The target is the condensin complex protein MksE from Pseudomonas.

Target sequence: MHLDLSELTQLAPIFRELFKGYHISHRDPELYTQLSSHQDQYRGLFRAMGFELVCDTRGFYYFVPEQVGAQVNKTAQRLALFTFILVEHLADQGRDPLSVLDGGSIGREELPPLLEKYRDLFLQAEVQTQEELEEKVMRRLTQLGFASEDSGVYRFTGDS

Starting minibinder sequence: MTAEEKLLRIAKLFLRLEIERYRREKREAAGDGEREREVTRRFISALERIFQVYAELLEELRQ

Folding the sequences together gives this model.
């Protein structure tokens, strides 16, 4: 896929509107012009993320969720399951689950209780021990830029 | 802002919107176990897709 993110200057507001189920038309001239001028790049990126970008014959854009049949690799499965586990765990504690994306942290000593509480899900992802969770999940989150580790604490990186 | 920084922000945007959708759909499905399981399955599947695509695009940028 050819993708030049510097050309997609309105990506965030375009995705927000379409993801919410709104249509983008000439009534939103800045977004519409951006989308139509770079339509192939937007369509390719959104399709990769599971959304079909449709342009109605009347000249407005909207999303249709796409069912993807391709197999997901084990790393992506592990990261997704761990993210789901954190969202559920934080909600059970009455805490903001969005902190897994920005500003939250988890210490190494917090990992064993999670492994026990969600044992069946971790087993599905082939993660059974704290060492495996750290190597197969936390290290990968760090390599991908979602987290950093310092002195036994994993911090989810902020937007700044 | 670097291309990698932009890509990470985009991935976090997709993840945030899916988490927010999951929270809403889960509340709306309360008391309907079949619907709750479908909401959960859809959420996990969306997360899997986002992480896989992000990792693939990041690898392309680093080459």
């Amino acid at each position: 896929m050819h993708l030049d993110l510097s050309e997609l200057t309105q990506l965030a507001p375009i995705f927000r509107e379409l993801f919410k189920g709104y249509h983008i038309s000439h009534r939103d001239p800045e977004l519409y012009t951006q989308l139509s001028s770079h339509q192939d790049q937007y369509r390719g990126l959104f399709r990769a993320m599971g959304f079909e970008l449709v342009c109605d014959t009347r000249g407005f854009y909207y999303f249709v969720p796409e069912q993807v049949g391709a197999q997901v690799n084990k790393t992506a499965q592990r990261l997704a399951l761990f993210t789901f586990i954190l969202v559920e765990h934080l909600a059970d504690q009455g805490r903001d689950p969005l902190s897994v994306l920005d500003g939250g942290s988890i210490g190494r000593e917090e990992l064993p209780p999670l492994l026990e509480k969600y044992r069946d899900l971790f087993l599905q992802a082939e993660v059974q021990t704290q060492e495996e969770l750290e190597e197969k999940v936390m290290r990968r989150l760090t390599q991908l830029g979602f987290a950093s580790e310092d002195s036994g604490v994993y911090r989810f990186t902020g937007d700044s | 802002m670097t291309a990698e920084e932009k890509l990470l922000r985009i991935a976090k945007l997709f993840l945030r919107l899916e988490i927010e959708r999951y929270r809403r759909e889960k509340r709306e499905a309360a008391g309907d176990g079949e619907r709750e399981r479908e909401v959960t399955r859809r959420f996990i599947s969306a997360l899997e897709r986002i992480f896989q695509v992000y990792a693939e695009l990041l690898e392309e940028l680093r080459q």

All structures and binding outcomes here are computed predictions, not measurements.

## Candidate 1

If the starting binder acquires L17A and I50F, which way does binding move?

Prediction: Upward, most likely. In the binder's first helix, A17 keeps target F19 but gives up the leucine's contacts with target F15 and R16. In the second helix, I50 only grazes target M49, whereas the larger F50 rests against target F146. Either substitution could be responsible, and both enter the working design.

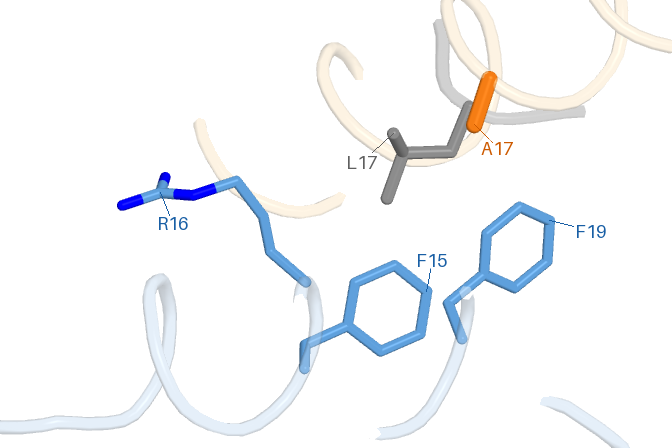
L17A beside target F15, R16 and F19, with the old side chain gray, the new one orange and target residues blue. Here and below, any dashes link polar atoms that lie close in one sampled model; the text goes by what most predictions agree on, which may be fewer bonds.

## Candidate 2

Would a variant with F43P and L58A beat the working design?

Prediction: Probably not; it falls far short. Both second-helix positions lose most of their hydrophobic contact, 43 with target F84 and 58 with target L144. Proline may also distort the helix. Neither substitution is kept.

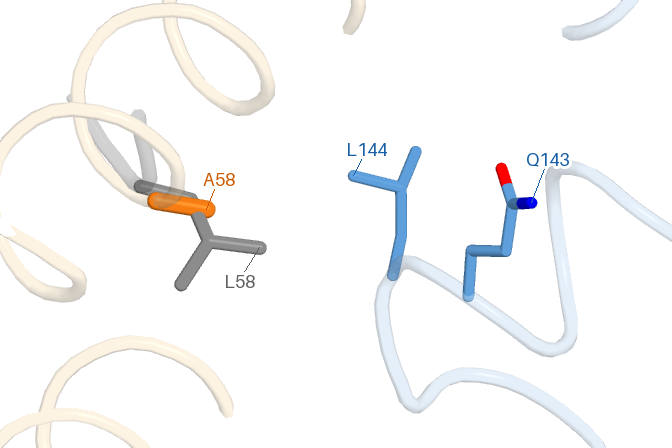
L58A beside target Q143 and L144.

## Candidate 3

With L57V and E60Q, would the binder hold the target more firmly?

Prediction: No, about as firmly as before. Near the binder's C-terminus, the shorter V57 draws back from target M1, and Q60 loses the glutamate's faint contact with it. These contacts seem to matter little. The working design is unchanged.

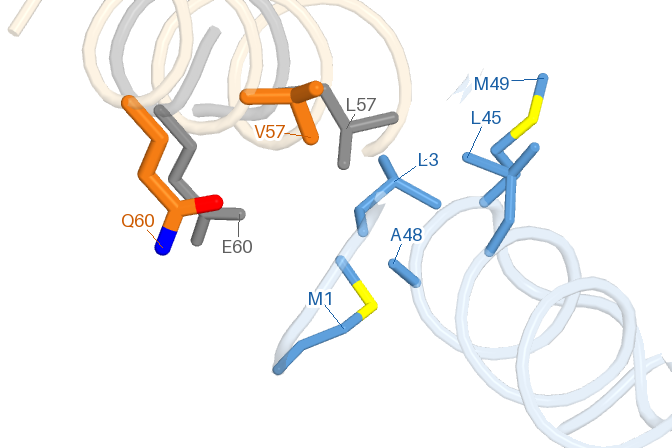
L57V and E60Q near target M1, L3 and L45.

## Candidate 4

Do A3R, K6I and E48D together tend to improve or spoil binding?

Prediction: They tend to spoil it, and are dropped. Binder positions 3 and 6 lose touch with target L5. Binder E48 lies against target V72 and A80, while aspartate, one carbon shorter, only skims that area. Lost reach at either site could explain the decline.

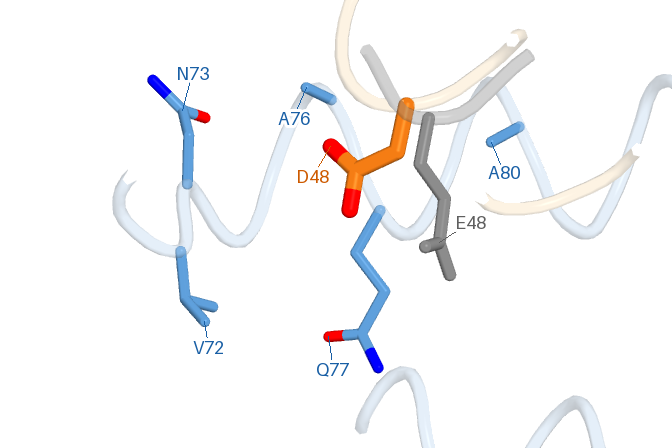
E48D beside target V72, A76, Q77 and A80.

## Candidate 5

After K6N and V53M, how well does the binder bind?

Prediction: Probably about as well as before. Binder N6 still meets target L5, and M53 meets target A48 as valine does, its extra length finding no new partner. The working design stays as it is.

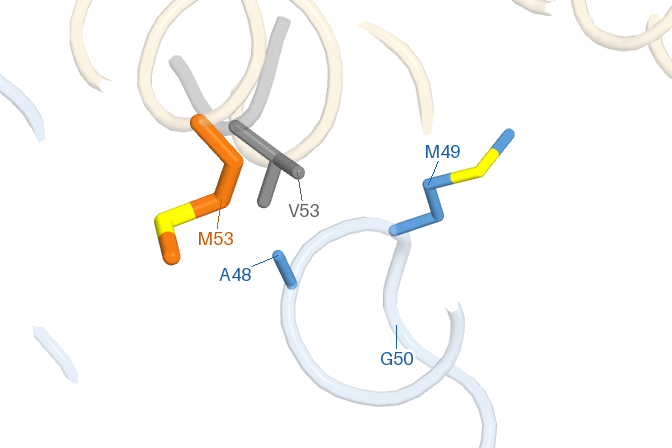
V53M beside target A48, M49 and G50.

## Candidate 6

What binding outcome is expected from E18F, R23Y and E48R?

Prediction: Likely impaired, so none is kept. Binder F18 adds target F51 to the existing contact with target F19, and R48 adds target Q77. Binder Y23 hydrogen-bonds to the backbone of target V87 but forfeits the arginine's salt bridge to target D96. That loss, or the charge reversal at binder position 48, may outweigh the added contacts.

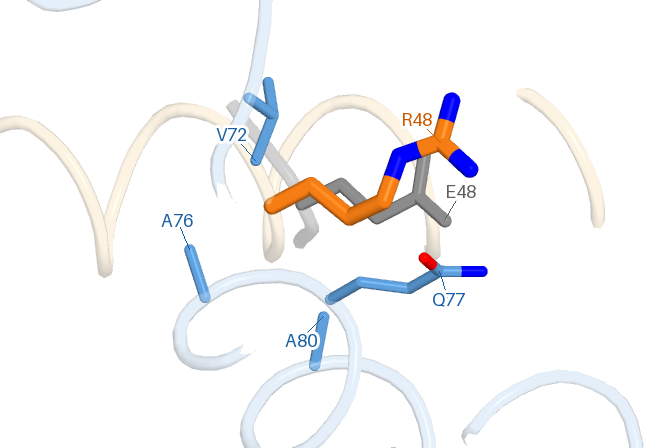
E48R beside target V72, A76, Q77 and A80.

## Candidate 7

If the working design takes on K26Y and I44N, where does binding go?

Prediction: Downward, most likely. Binder K26 forms a salt bridge with target E88, whereas the uncharged tyrosine finds no lasting partner. Binder N44 still touches target F84, but a polar amide probably suits that ring less than isoleucine does. Both substitutions are discarded.

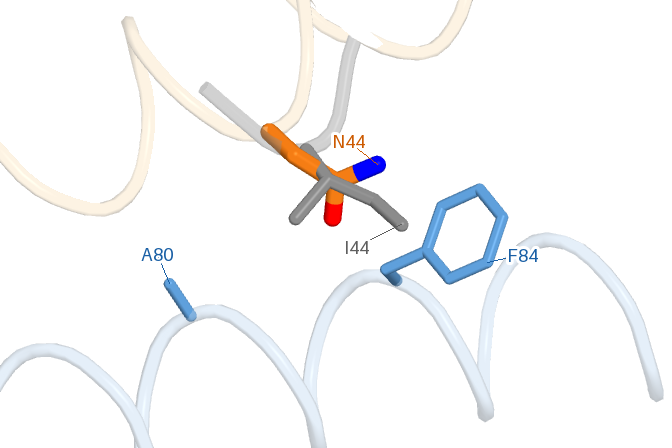
I44N beside target A80 and F84.

## Candidate 8

If built, would a variant with E48D and R49K outdo the working design?

Prediction: Probably not; it falls short and is set aside. Binder D48 trades target V72 and A80 for A76, and K49 only brushes target V68, against which the arginine rests. Both candidates containing D48 decline, suggesting that glutamate's length helps, though neither isolates it.

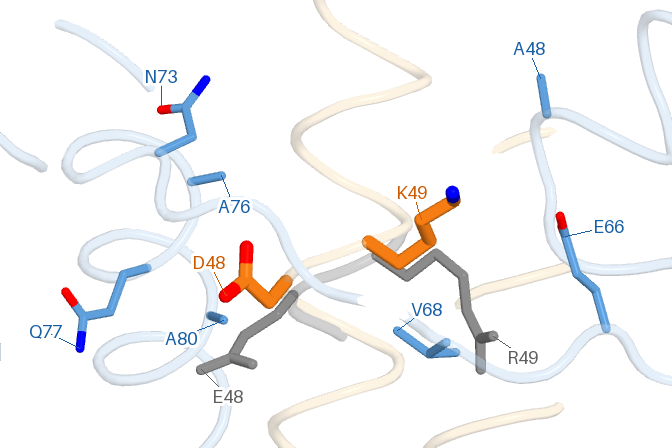
E48D and R49K near target V68, A76 and A80.

## Candidate 9

Would K6R, R9N and F50I give the binder a firmer hold?

Prediction: Yes, a firmer one. Binder R6 keeps target L5 and also reaches target S6, while N9 lightly touches target D159, where R9 has no stable partner. The restored I50 leaves target F146 for M49, and binder F14 gains target F46. A snugger hydrophobic fit may contribute, but the credit cannot be divided. This candidate becomes the working design.

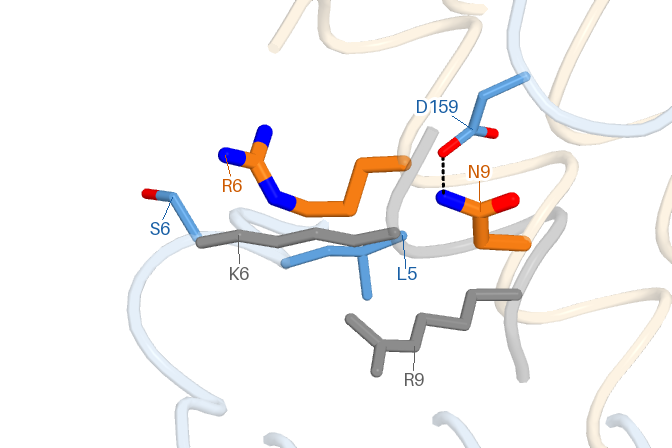
K6R and R9N near target L5, S6 and D159.

## Candidate 10

Is the pair K12P and E60A likely to help or harm binding?

Prediction: It is likely to harm it greatly, and is rejected. Binder K12 hydrogen-bonds to the backbones of target L101 and T157 and lies against target F146. Proline replaces all this with contacts to target G158 and D159, and may disrupt the first helix. Binder position 60 has no settled contact before or after, so K12P is the likelier cause.

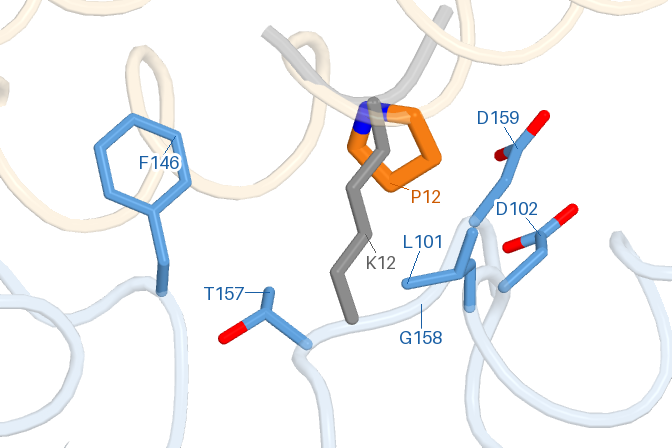
K12P among target L101, F146, T157, G158 and D159.

## Candidate 11

How does binding fare after F14R, F43V and F51W?

Prediction: Probably less well than before. Binder F14 nestles among target F15, F46, M49 and F51. Arginine keeps only M49 of this hydrophobic cluster, though it hydrogen-bonds to the backbone of target A48. Binder V43 loses target F84, while W51 gains target L141, L144 and a hydrogen bond to T83. The lost aromatic packing may dominate, and nothing is carried forward.

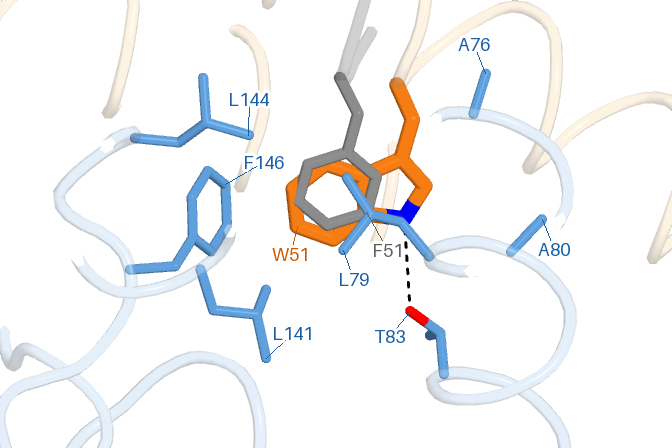
F51W among target L79, T83, L141, L144 and F146.

## Candidate 12

Relative to the working design, what should F14L and Y54Q do to binding?

Prediction: They likely impair it, and are dropped. Binder L14 reaches only F15 in the target's cluster, suggesting that hydrophobicity without the ring's size is insufficient. Binder Q54 keeps target F146 but loses both its packing and its backbone hydrogen bond with target L144, another plausible cost.

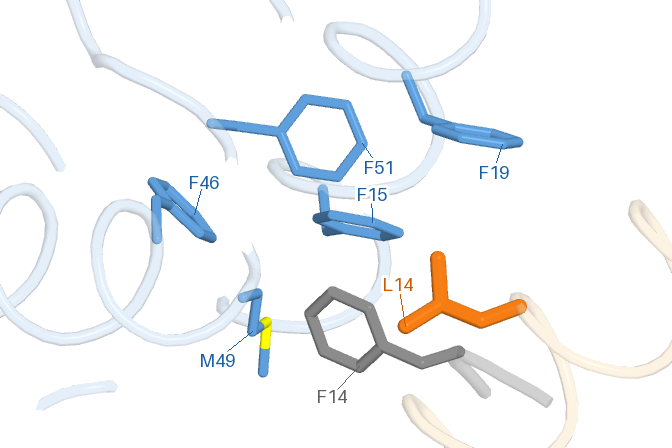
F14L beside target F15, F46, M49 and F51.

## Candidate 13

In which direction would L13V, F51S and R62D move binding?

Prediction: Sharply downward, most likely. Binder F51 fills a pocket lined by target A76, L79, A80, T83 and F146, where the small, polar serine touches only A76. Binder V13 also loses target L11, while D62 gains a salt bridge with target R140. The emptied pocket is plausibly the main cost. The working design stands.

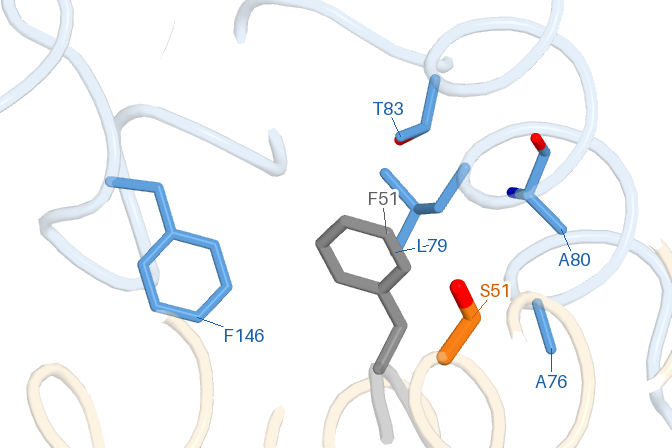
F51S among target A76, L79, A80, T83 and F146.

## Candidate 14

Would a binder built with F14E, F43L and I50L surpass the working design?

Prediction: Probably not; it falls short and is not kept. Binder E14 leaves the target's hydrophobic cluster, as one might expect of a charged group. Binder L43 retains target F84, while L50 leaves target M49 and just grazes F146. The whole binder also shifts on the target, blurring the individual effects.

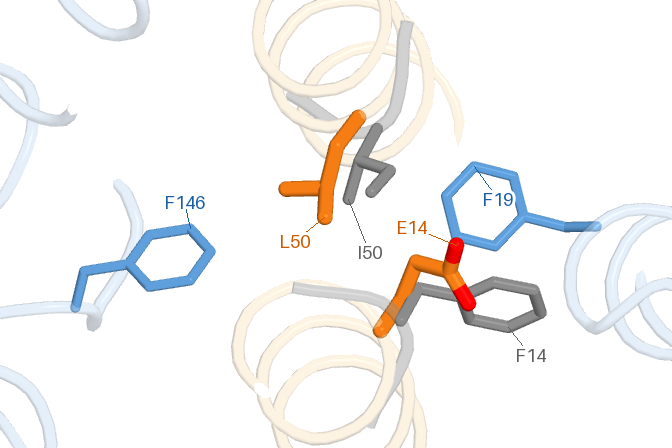
F14E and I50L near target F19 and F146, with the old binder laid onto the new pose.

## Candidate 15

Given N9H and V53F, would the binder grip more firmly?

Prediction: No, far less firmly, and both are discarded. Binder H9 brushes target D159 much as asparagine does, and F53 adds target L45 to A48 and M49. However, binder F14 loses target F51, and binder R49 loses target M49. A rigid ring at position 53 may crowd a site that tolerates flexible methionine, but the contacts do not explain so large a drop.

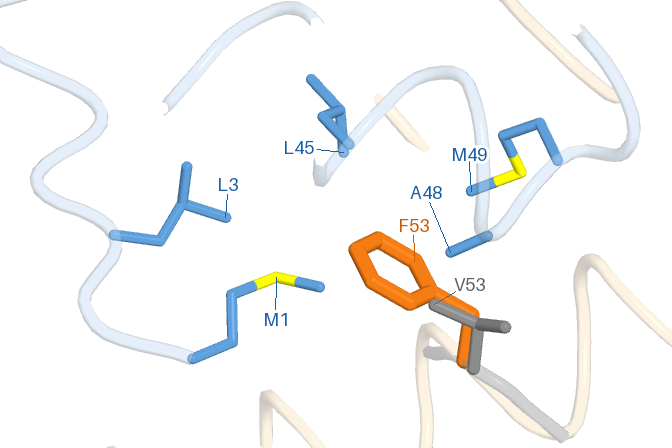
V53F beside target L45, A48 and M49.

## Candidate 16

Do E48K and F51Y tend to strengthen or weaken binding?

Prediction: They tend to weaken it, so neither is kept. Binder K48 retains target V72, Q77 and A80, and Y51 stays in the pocket, hydrogen-bonding to target T83. Elsewhere, binder K26 loses its salt bridge to target E88. The local contacts explain little, though reversing a charge or burying a hydroxyl could be costly.

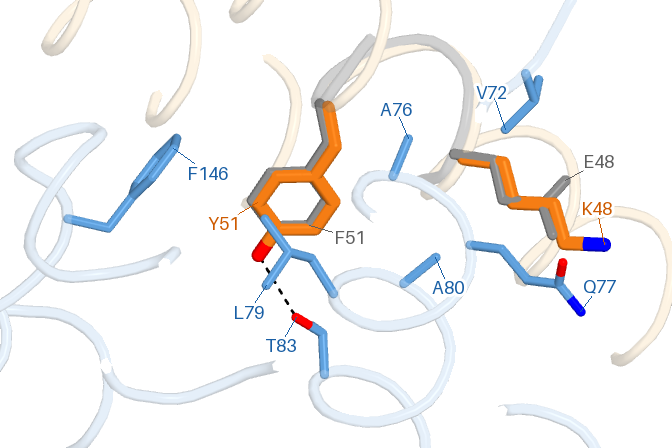
F51Y and E48K among target V72, Q77, A80, T83 and F146.

## Candidate 17

With R6K and N9E in place, how well does the binder bind?

Prediction: Probably less well, leaving the working design unchanged. Binder K6 gains a hydrogen bond to the backbone of target L5 but loses target S6. Binder E9 has no contact with target D159, whose like charge may repel it. Either substitution could account for the decline.

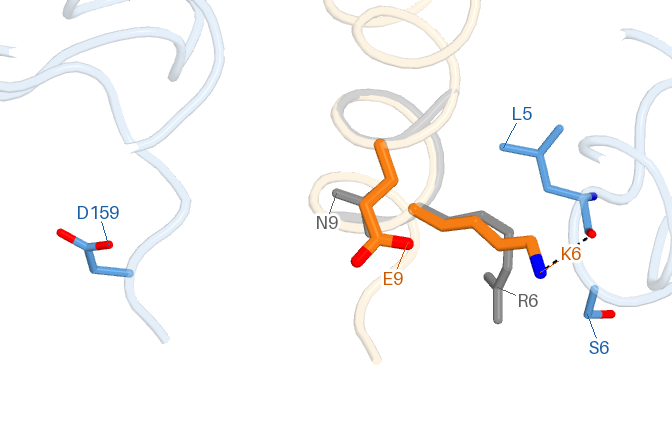
R6K and N9E near target L5, S6 and D159.

## Candidate 18

What is the expected effect of E20R and Y54H?

Prediction: Binding is likely comparable, and the pair is not adopted. Binder R20 still lies against target L98 despite the reversed charge. Binder H54 preserves the tyrosine's packing with target L144 and F146 and its hydrogen bond to the L144 backbone. Unlike glutamine, another ring with a hydrogen-bond donor seems able to serve here.

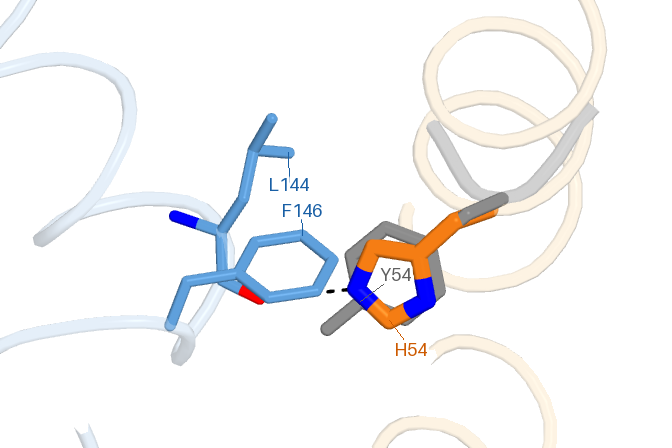
Y54H beside target L144 and F146.

## Candidate 19

If the working design acquires L47V and R49L, which way does binding shift?

Prediction: Downward, most likely. Binder V47 keeps target A80 and T83, although valine is less suited to helices. Binder L49 retains target M49 and V68 but loses target G50 and the arginine's hydrogen bonds to the backbones of target R47 and A48. Those bonds are a plausible cause, and neither substitution is kept.

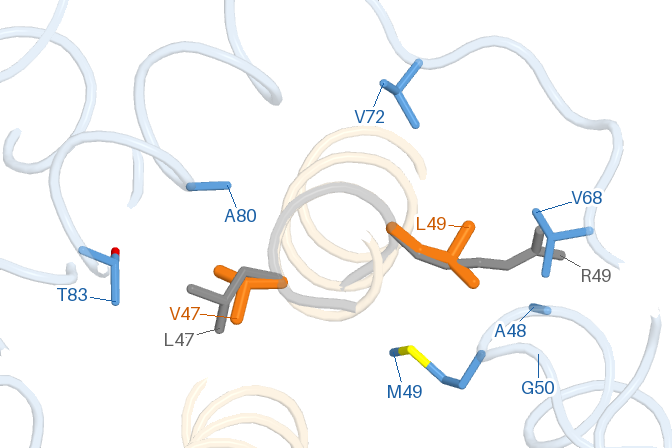
R49L and L47V near target A48, M49, V68, A80 and T83.

## The resulting design

The best design is candidate 9, predicted to bind far better than the start, with a confidently modelled interface. Its net substitutions are K6R, R9N and L17A, since position 50 returns to isoleucine.

Final sequence: MTAEERLLNIAKLFLRAEIERYRREKREAAGDGEREREVTRRFISALERIFQVYAELLEELRQ

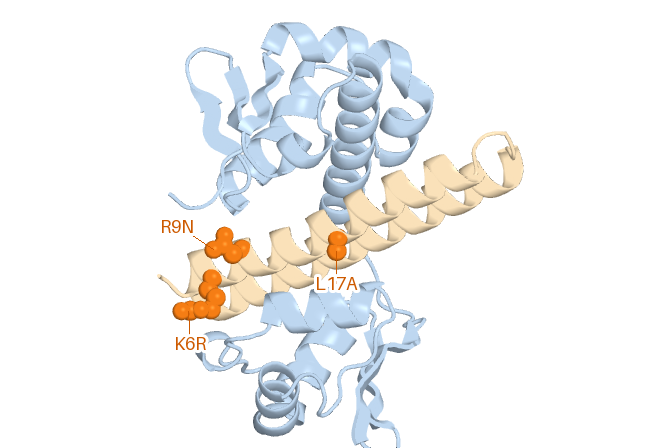
The final complex, with the target pale blue, the binder pale orange and side chains that differ from the start as orange spheres.

Because every candidate combines substitutions, preferences at single positions are inferences. The predictions favor aromatic anchors on both binder helices: F14 in the cluster around target F15 and M49, F51 in the pocket by target L79 and F146, and a hydrogen-bonding ring, tyrosine or histidine, at position 54 beside target L144. Hydrophobic binder residues at 43 and 44 cover target F84.

Around these, the predictions favor long charged side chains on the binder: K12 and R49 bonding to the target's backbone, K26 pairing with target E88, and E48 reaching target V72. They also favor the combination of R6, N9 and a small A17. They disfavor proline within either helix, smaller or charged replacements for binder F14, and smaller, bulkier or more polar ones for binder F51. Less certainly, they argue against an acid at binder position 9 and a bulky ring at 53.